# Editing a minibinder against a PhiE125 gp8 family phage protein

The target is a PhiE125 gp8 family phage protein from Alphaproteobacteria.

Target sequence: MKAELSELTQFEASPAEYPPVEGVTGDLLATCWQRIEHFIARRFGSRAVVWTLTSEGGEWRPPLGPIIAVTEAFRWCDGDWQPYTITRGPFGLLLPPGHVQIDASVGTVSLQLPSSVESAVQRLAAYLESESAVPAGARSYRANVGQLSESISADPAHMAKAIHNSGAADLLRKYRRA

Starting binder: HHGFGYYTMPFDEKKDKPKLERLKSLFRKYNPEAFAAMTDKEIIENNARIVLKVARASGRSMHEVADEVQR

The two are predicted to dock like this:
């Protein structure tokens, strides 16, 4: 039975370092990964995620994966969060009815990227540099880059546009909502 | 009556050093033994879990703690 959530809050950490990609460094690398992570459900580098949710129970596929481990899970009982052991099903986590909080680690510990993902980062980086009014090697263009970064992070449709226009979207399709 | 919220706390080592130091200060205050056992890299990649622990110990929401870190 698939769980239907009435509430979901996701707090996601970043990895300590984004995976390196040949030819893409510094702030541009971080920007590309941040946009790609808004576009896909797969994480390449481990990080903690805390989900707080409400449902009538059932099996729930987390919006991010793969799940390395559930460090701790809690149920809201008697006015407080009580630890409990969450169970996995074949397609996700088995949720009890009510309020649940899940402290998990997601992603992979491997440093190797699929070549399609590496190419996607490279295409997005090249696209973003071609749209800049400042030469690619000049990081003192903060006003333009800062304005672009703020606009992109605040507007999901705009973030997806660059990924599509760069050609990166086709390379990332298999990692969206699998 | 439905709510879906997605929150991240990215840390660029060079740009976000003040945010990291604020998170470390809160973590040390409320969980000094756990803080002493962790490197900066571990704190960054576990920052969601650390925010949860601080929220529980301080009686604040995770959003309030995250907002203080990012201020």
């Amino acid at each position: 039975m698939k769980a239907e959530l009435s509430e979901l809050t996701q707090f996601e950490a970043s990895p300590a370092e984004y995976p390196p990609v040949e030819g893409v460094t510094g702030d541009l690398l971080a920007t590309c990964w941040q946009r790609i992570e808004h576009f896909i459900a797969r994480r390449f580098g481990s990080r903690a995620v805390v989900w707080t949710l409400t449902s009538e129970g059932g099996e729930w596929r987390p919006p991010l994966g793969p799940i390395i481990a559930v460090t701790e899970a809690f149920r809201w009982c008697d006015g407080d969060w009580q630890p409990y052991t969450i169970t996995r099903g074949p397609f996700g986590l088995l949720l009890p009815p009510g309020h649940v909080q899940i402290d998990a680690s997601v992603g992979t510990v491997s440093l190797q990227l699929p070549s399609s993902v590496e190419s996607a980062v490279q295409r997005l980086a090249a696209y973003l540099e071609s749209e800049s009014a400042v030469p690619a090697g000049a990081r003192s263009y903060r006003a333009n880059v800062g304005q672009l970064s703020e606009s992109i992070s605040a507007d999901p449709a705009h973030m997806a546009k660059a990924i599509h226009n760069s050609g990166a979207a086709d390379l990332l399709r298999k990692y969206r909502r699998a | 009556h439905h709510g879906f919220g997605y929150y991240t706390m990215p840390f660029d080592e060079k740009k976000d050093k003040p945010k990291l130091e604020r998170l470390k200060s809160l973590f040390r205050k409320y969980n000094p033994e756990a803080f002493a056992a962790m490197t900066d890299k571990e704190i960054i990649e576990n920052n969601a879990r650390i925010v949860l622990k601080v929220a529980r110990a301080s009686g604040r929401s995770m959003h309030e703690v995250a907002d203080e870190v990012q201020r």

All structures and binding outcomes here are computed predictions, not measurements.

## Mutant 1

The mutant with lysine 41 to tyrosine and methionine 62 to leucine is predicted to bind far less favorably than the parent sequence, here the starting binder. Lys41 originally forms a salt bridge with target Glu17, which tyrosine cannot make, and Met62 rests against target Phe11 and Val50. The mutant cannot be placed reliably, and either edit could be responsible.

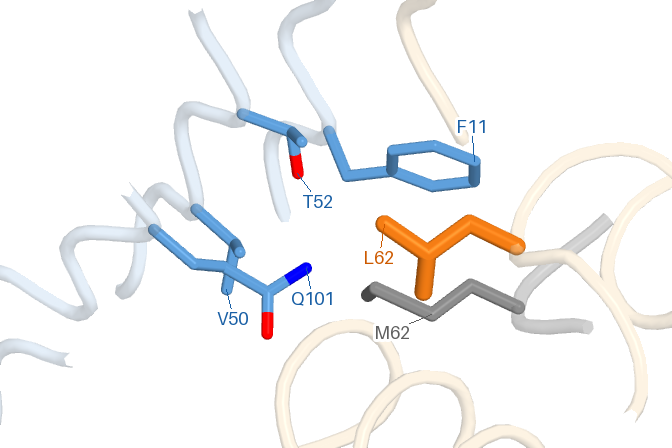
Methionine 62 to leucine near target Phe11 and Val50, with the old side chain gray, the new one orange and target residues blue. In every panel, a dashed line is a polar contact in that particular model; the discussion ignores those that don't recur across predictions.

## Mutant 2

Glycine 5 to lysine with isoleucine 44 to arginine yields a binder predicted to grip much less firmly than the parent sequence. Lys5 keeps the strand's backbone hydrogen bonds to target Leu8 and Gln10, but Arg44 only grazes target Ala16, where isoleucine sat snugly. The binder also loses its Lys41 salt bridge and the His63 contact with target Phe11.

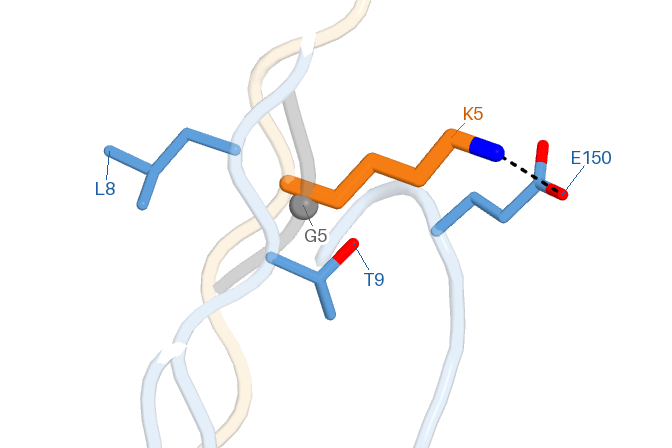
Glycine 5 to lysine near target Leu8 and Thr9.

## Mutant 3

For the binder carrying tyrosine 7 to lysine, predicted association is disfavored relative to the parent sequence. Both residues make backbone hydrogen bonds to target Gln10 and Glu12 and touch target Phe11, so the contacts leave the decline unexplained. An aromatic ring may simply suit Phe11 better than a flexible, charged chain.

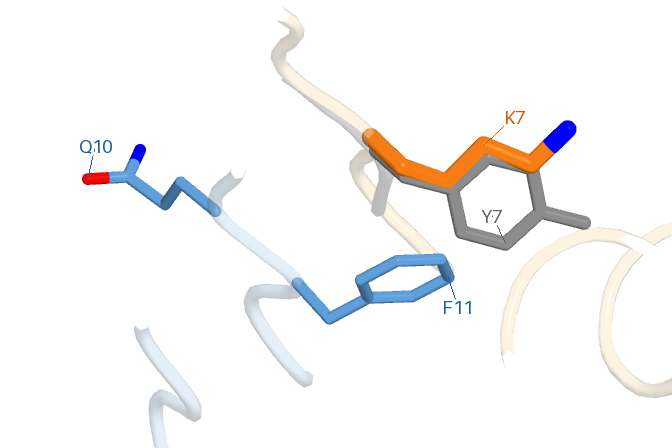
Tyrosine 7 to lysine near target Gln10 and Phe11.

## Mutant 4

Following arginine 49 to tyrosine and leucine 52 to phenylalanine, computed affinity decreases sharply from that of the parent sequence. Arg49 forms a salt bridge with target Asp103 and hydrogen bonds with target Thr71, Ser105 and the Ala104 backbone, while Leu52 lies against target Val50 and Gln101. No dependable model of the mutant complex emerges. Lost charge pairing and added bulk are both plausible causes.

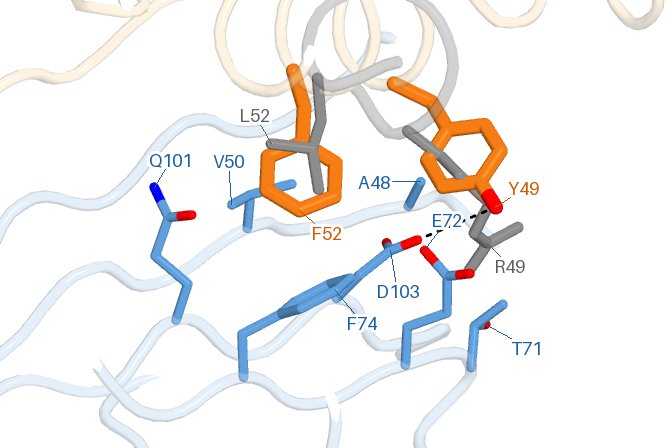
Arginine 49 to tyrosine and leucine 52 to phenylalanine near target Val50, Thr71 and Asp103.

## Mutant 5

Introduced into the binder, aspartate 12 to leucine improves predicted affinity. The aspartate sits in a loop close to the like charge of target Asp27, whereas leucine settles against target Ala16, Glu17 and Tyr18. Relief of repulsion and the new packing apparently outweigh losing the Lys41 salt bridge. This mutant becomes the parent sequence.

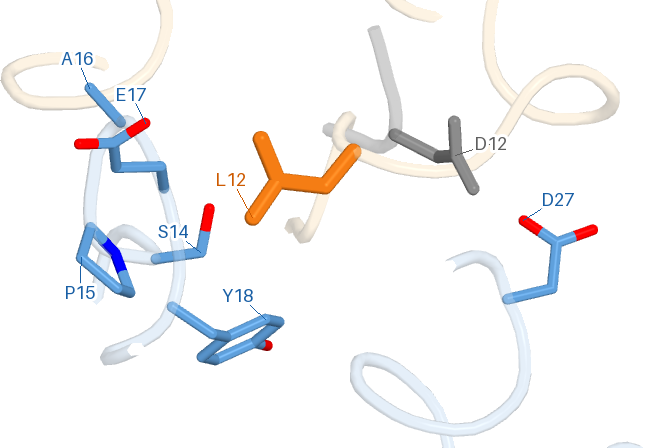
Aspartate 12 to leucine near target Ala16, Glu17, Tyr18 and Asp27.

## Mutant 6

With tyrosine 6 to phenylalanine and glutamate 45 to alanine, modelled recognition of the target is better than in the parent sequence. Phe6 touches target Leu8 and Gln10, where the parent's tyrosine reaches only Gln10. Ala45 keeps the contact with target Ala16 and the backbone hydrogen bond to target Ala48, suggesting that the carboxylate is dispensable. Binder Arg49 loses its bond to target Ala104. Neither edit can be credited alone, and both carry forward.

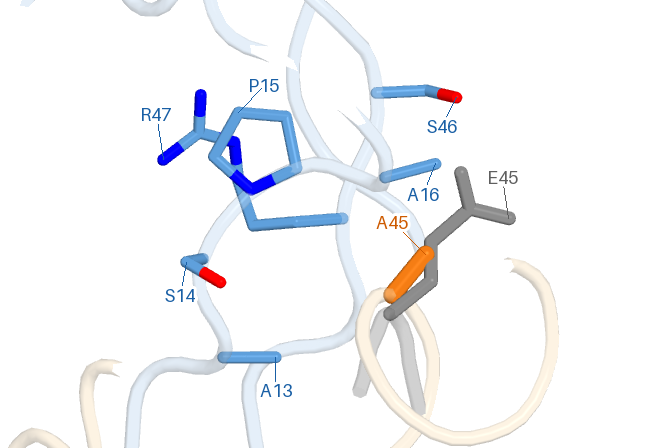
Glutamate 45 to alanine near target Pro15 and Ala16.

## Mutant 7

The leucine 12 to asparagine mutant is predicted to bind less favorably than the parent sequence. Asn12 hydrogen-bonds to target Asp27 but gives up leucine's packing against target Ala16, Glu17 and Tyr18. That seems a poor exchange here, even though binder Met9 gains a backbone hydrogen bond to target Glu12.

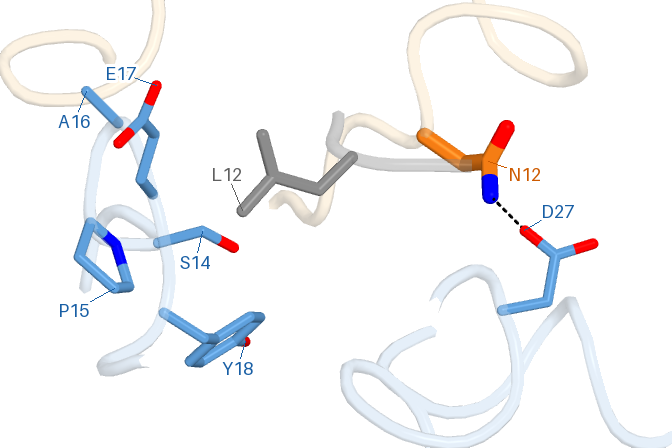
Leucine 12 to asparagine near target Ala16, Tyr18 and Asp27.

## Mutant 8

Leucine 12 to isoleucine yields a binder expected to hold the target less firmly than the parent sequence. Ile12 merely brushes target Ser14, leaving leucine's patch, and binder Gly3 loses its backbone bond to target Leu8. The two side chains are similarly hydrophobic, so branching next to the backbone may be what spoils the fit.

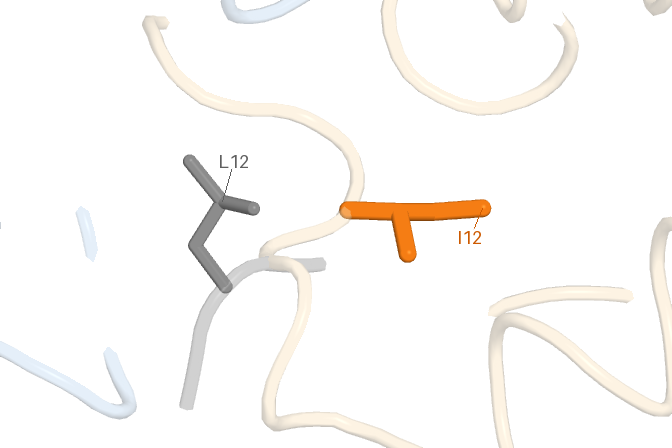
Leucine 12 to isoleucine, with the old binder laid onto the new pose and no target residue close enough to draw.

## Mutant 9

For the binder carrying leucine 52 to valine, computed association is strongly disfavored relative to the parent sequence. The shorter side chain keeps target Val50 but trades target Gln101 for Phe11. The binder shifts, and its Leu12 loses the Ala16–Tyr18 patch on the target. Leucine's reach probably helps seat the helix.

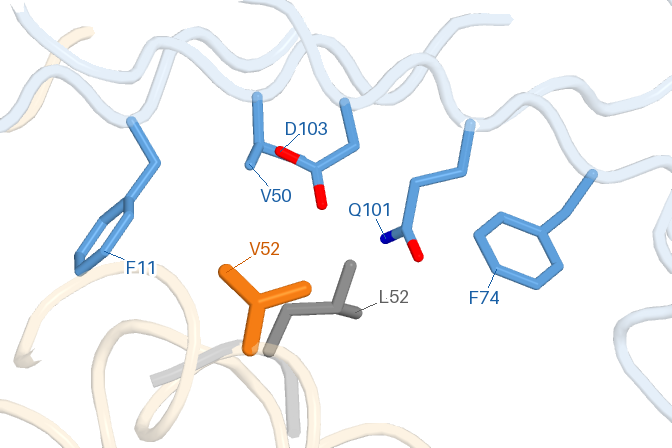
Leucine 52 to valine near target Phe11, Val50 and Gln101.

## Mutant 10

After lysine 15 to alanine and arginine 49 to tryptophan, predicted affinity falls far below that of the parent sequence. Lys15 only skims target Ser149 and Glu150, whereas Arg49 bonds to target Thr71, Asp103 and Ser105. Replacing the arginine is therefore the likelier cause, though the edits are not separated and the mutant's placement is uncertain.

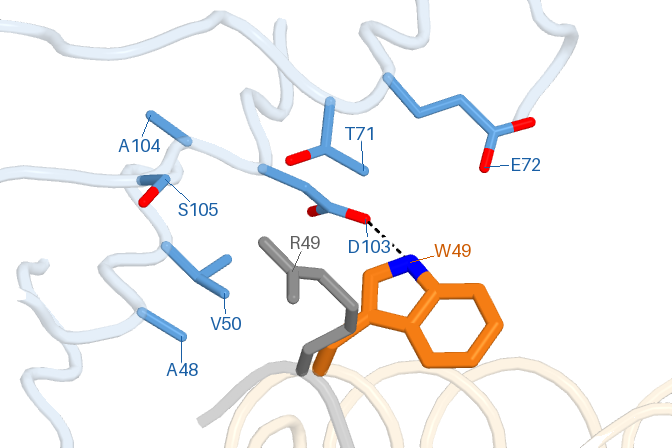
Arginine 49 to tryptophan near target Thr71, Asp103 and Ser105.

## Mutant 11

Introduced together, isoleucine 44 to tyrosine and leucine 52 to tryptophan severely compromise modelled affinity. In the parent sequence, Ile44 lightly touches the target's Ala13–Ala16 loop and Leu52 fits against target Val50 and Gln101. Either ring could crowd the helix's binding face, but no trustworthy structure is available to show it.

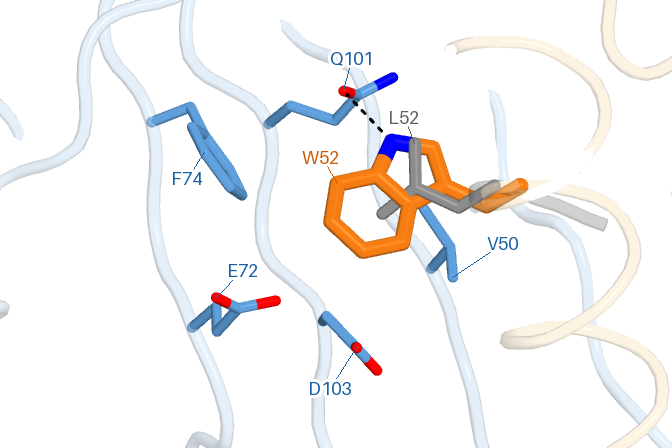
Leucine 52 to tryptophan near target Val50, Phe74 and Gln101.

## Mutant 12

In the glutamate 13 to lysine mutant, predicted recognition improves over the parent sequence. Glu13 hydrogen-bonds to target Gln34 but puts a negative charge beside target Asp27. Lys13 lies along target Asp27, Ala30 and Thr31 and hydrogen-bonds to Thr31, while the backbone of binder Lys14 gains a bond to Asp27. Ending the repulsion probably lets the loop settle on this target helix. This mutant becomes the parent sequence.

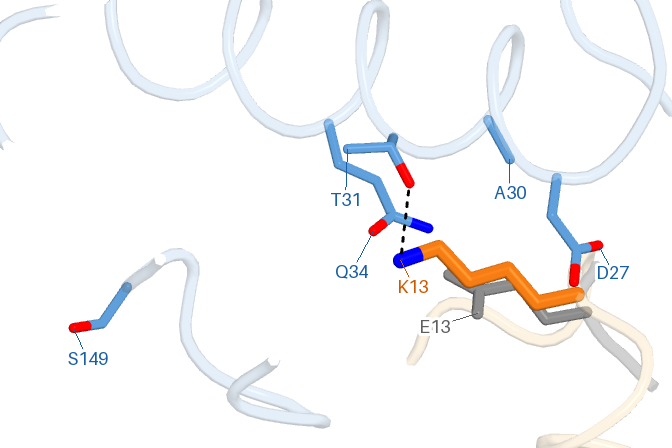
Glutamate 13 to lysine near target Asp27, Ala30, Thr31 and Gln34.

## Mutant 13

The lysine 13 to methionine mutant is expected to bind about as favorably as the parent sequence. Met13 retains only the contact with target Asp27, without lysine's hydrogen bond to target Thr31. This suggests that removing the negative charge matters more than supplying a positive one. Lys13 stays.

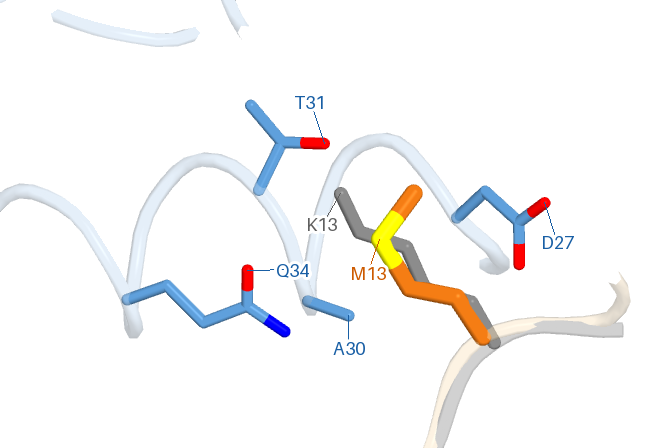
Lysine 13 to methionine near target Asp27 and Thr31.

## Mutant 14

Glycine 3 to tyrosine with asparagine 46 to valine yields a far weaker predicted grip than the parent sequence. The Gly3 backbone hydrogen-bonds to target Glu7 and Leu8, while Asn46 has only glancing contact with target Ala13 and Ala48. Tyrosine might disturb the strand pairing, or valine the helix, but the mutant's position is too uncertain to tell.

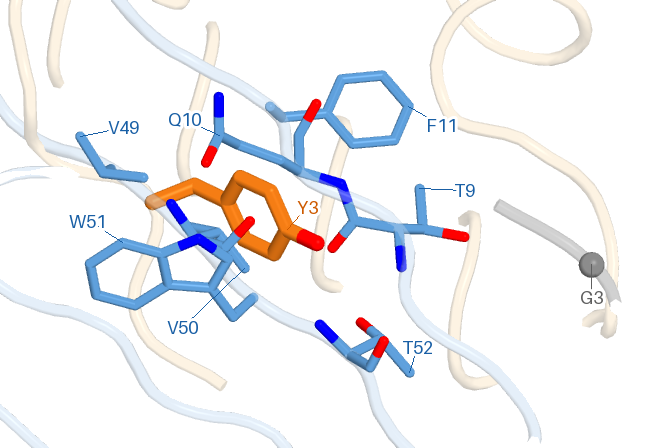
Glycine 3 to tyrosine near target Thr9, Gln10 and Phe11, with the mutant laid onto the earlier design's pose.

## Mutant 15

For the binder carrying leucine 12 to asparagine and asparagine 47 to alanine, modelled association is favored over the parent sequence. Asn12 keeps leucine's contact with target Tyr18 and adds hydrogen bonds to target Ser14 and the Pro15 backbone. Ala47 has less contact with target Ala13 than asparagine does, while binder Met9 and Lys41 gain contacts with target Phe11 and Glu17, respectively.

Asn12 takes different partners than in mutant 7, where it fares worse. Its value may depend on Lys13 or Ala47, or the gain may come from Ala47 itself. Both edits carry forward.

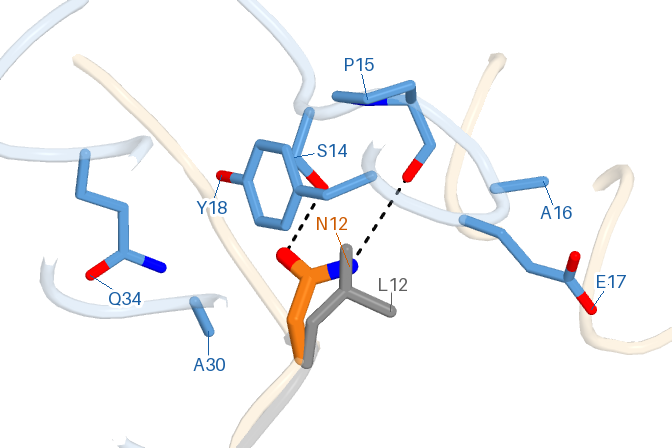
Leucine 12 to asparagine near target Ser14, Pro15 and Tyr18.

## Mutant 16

Following phenylalanine 6 to threonine and alanine 66 to leucine, computed affinity stays about level with the parent sequence. Thr6 loses the ring's contact with target Leu8 and scarcely reaches target Gln10, while Leu66 touches target Phe11 just as alanine does. Both edits may be tolerated, or their effects may cancel. Neither is kept.

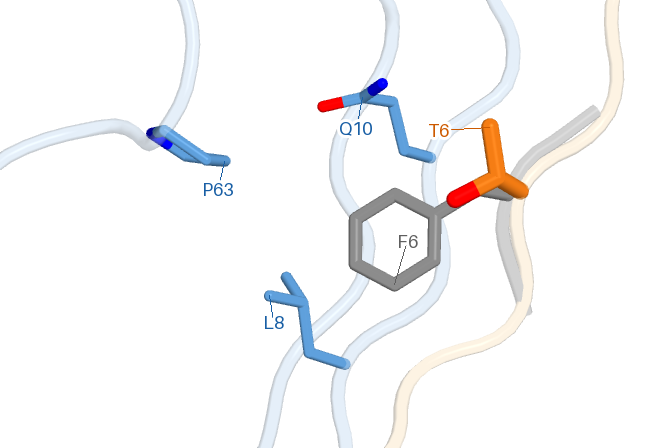
Phenylalanine 6 to threonine near target Leu8 and Gln10.

## The best design

Mutant 15 is best overall, with a confidently modelled interface and predicted binding far better than the starting binder's. It carries Phe6, Asn12, Lys13, Ala45 and Ala47.

Final binder: HHGFGFYTMPFNKKKDKPKLERLKSLFRKYNPEAFAAMTDKEIIANAARIVLKVARASGRSMHEVADEVQR

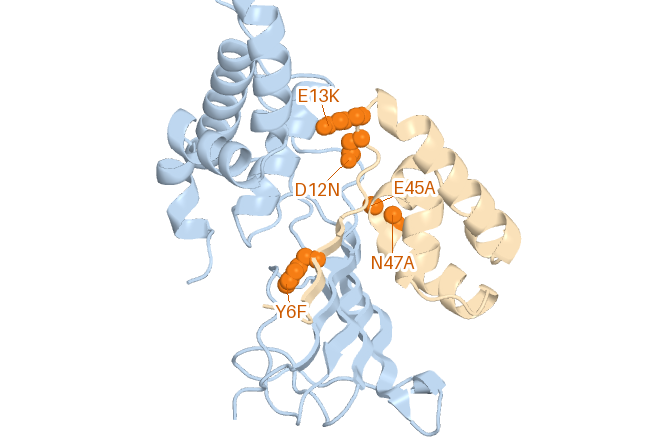
The final complex, with the target pale blue, the binder pale orange and side chains that differ from the start as orange spheres.

## What the target wants

The predictions favor a binder whose Gly3, Gly5, Tyr7 and Met9 pair through their backbones with target Leu8, Gln10 and Glu12. Target Phe11 is covered by binder Tyr7, Met9, Ala48, Met62, His63 and Ala66, and tyrosine is preferred to lysine at position 7.

Along the binding helix, they favor Arg49 for the polar site around target Asp103, Leu52 against target Val50, and small alanines at 45 and 47. Binder Lys41 pairs with target Glu17, and the untested Arg56 lies against target Phe74 and Trp81. Avoid shortening Leu52 to valine. Aromatics at 49 or 52 also fare badly, though they appear only in double edits.

In the binder's loop, the predictions disfavor acidic residues at 12 and 13, near target Asp27. Position 13 accepts lysine or methionine. Position 12 favors a side chain that engages the target's Ser14–Tyr18 loop: leucine rather than isoleucine, or asparagine when accompanied by Lys13 and Ala47.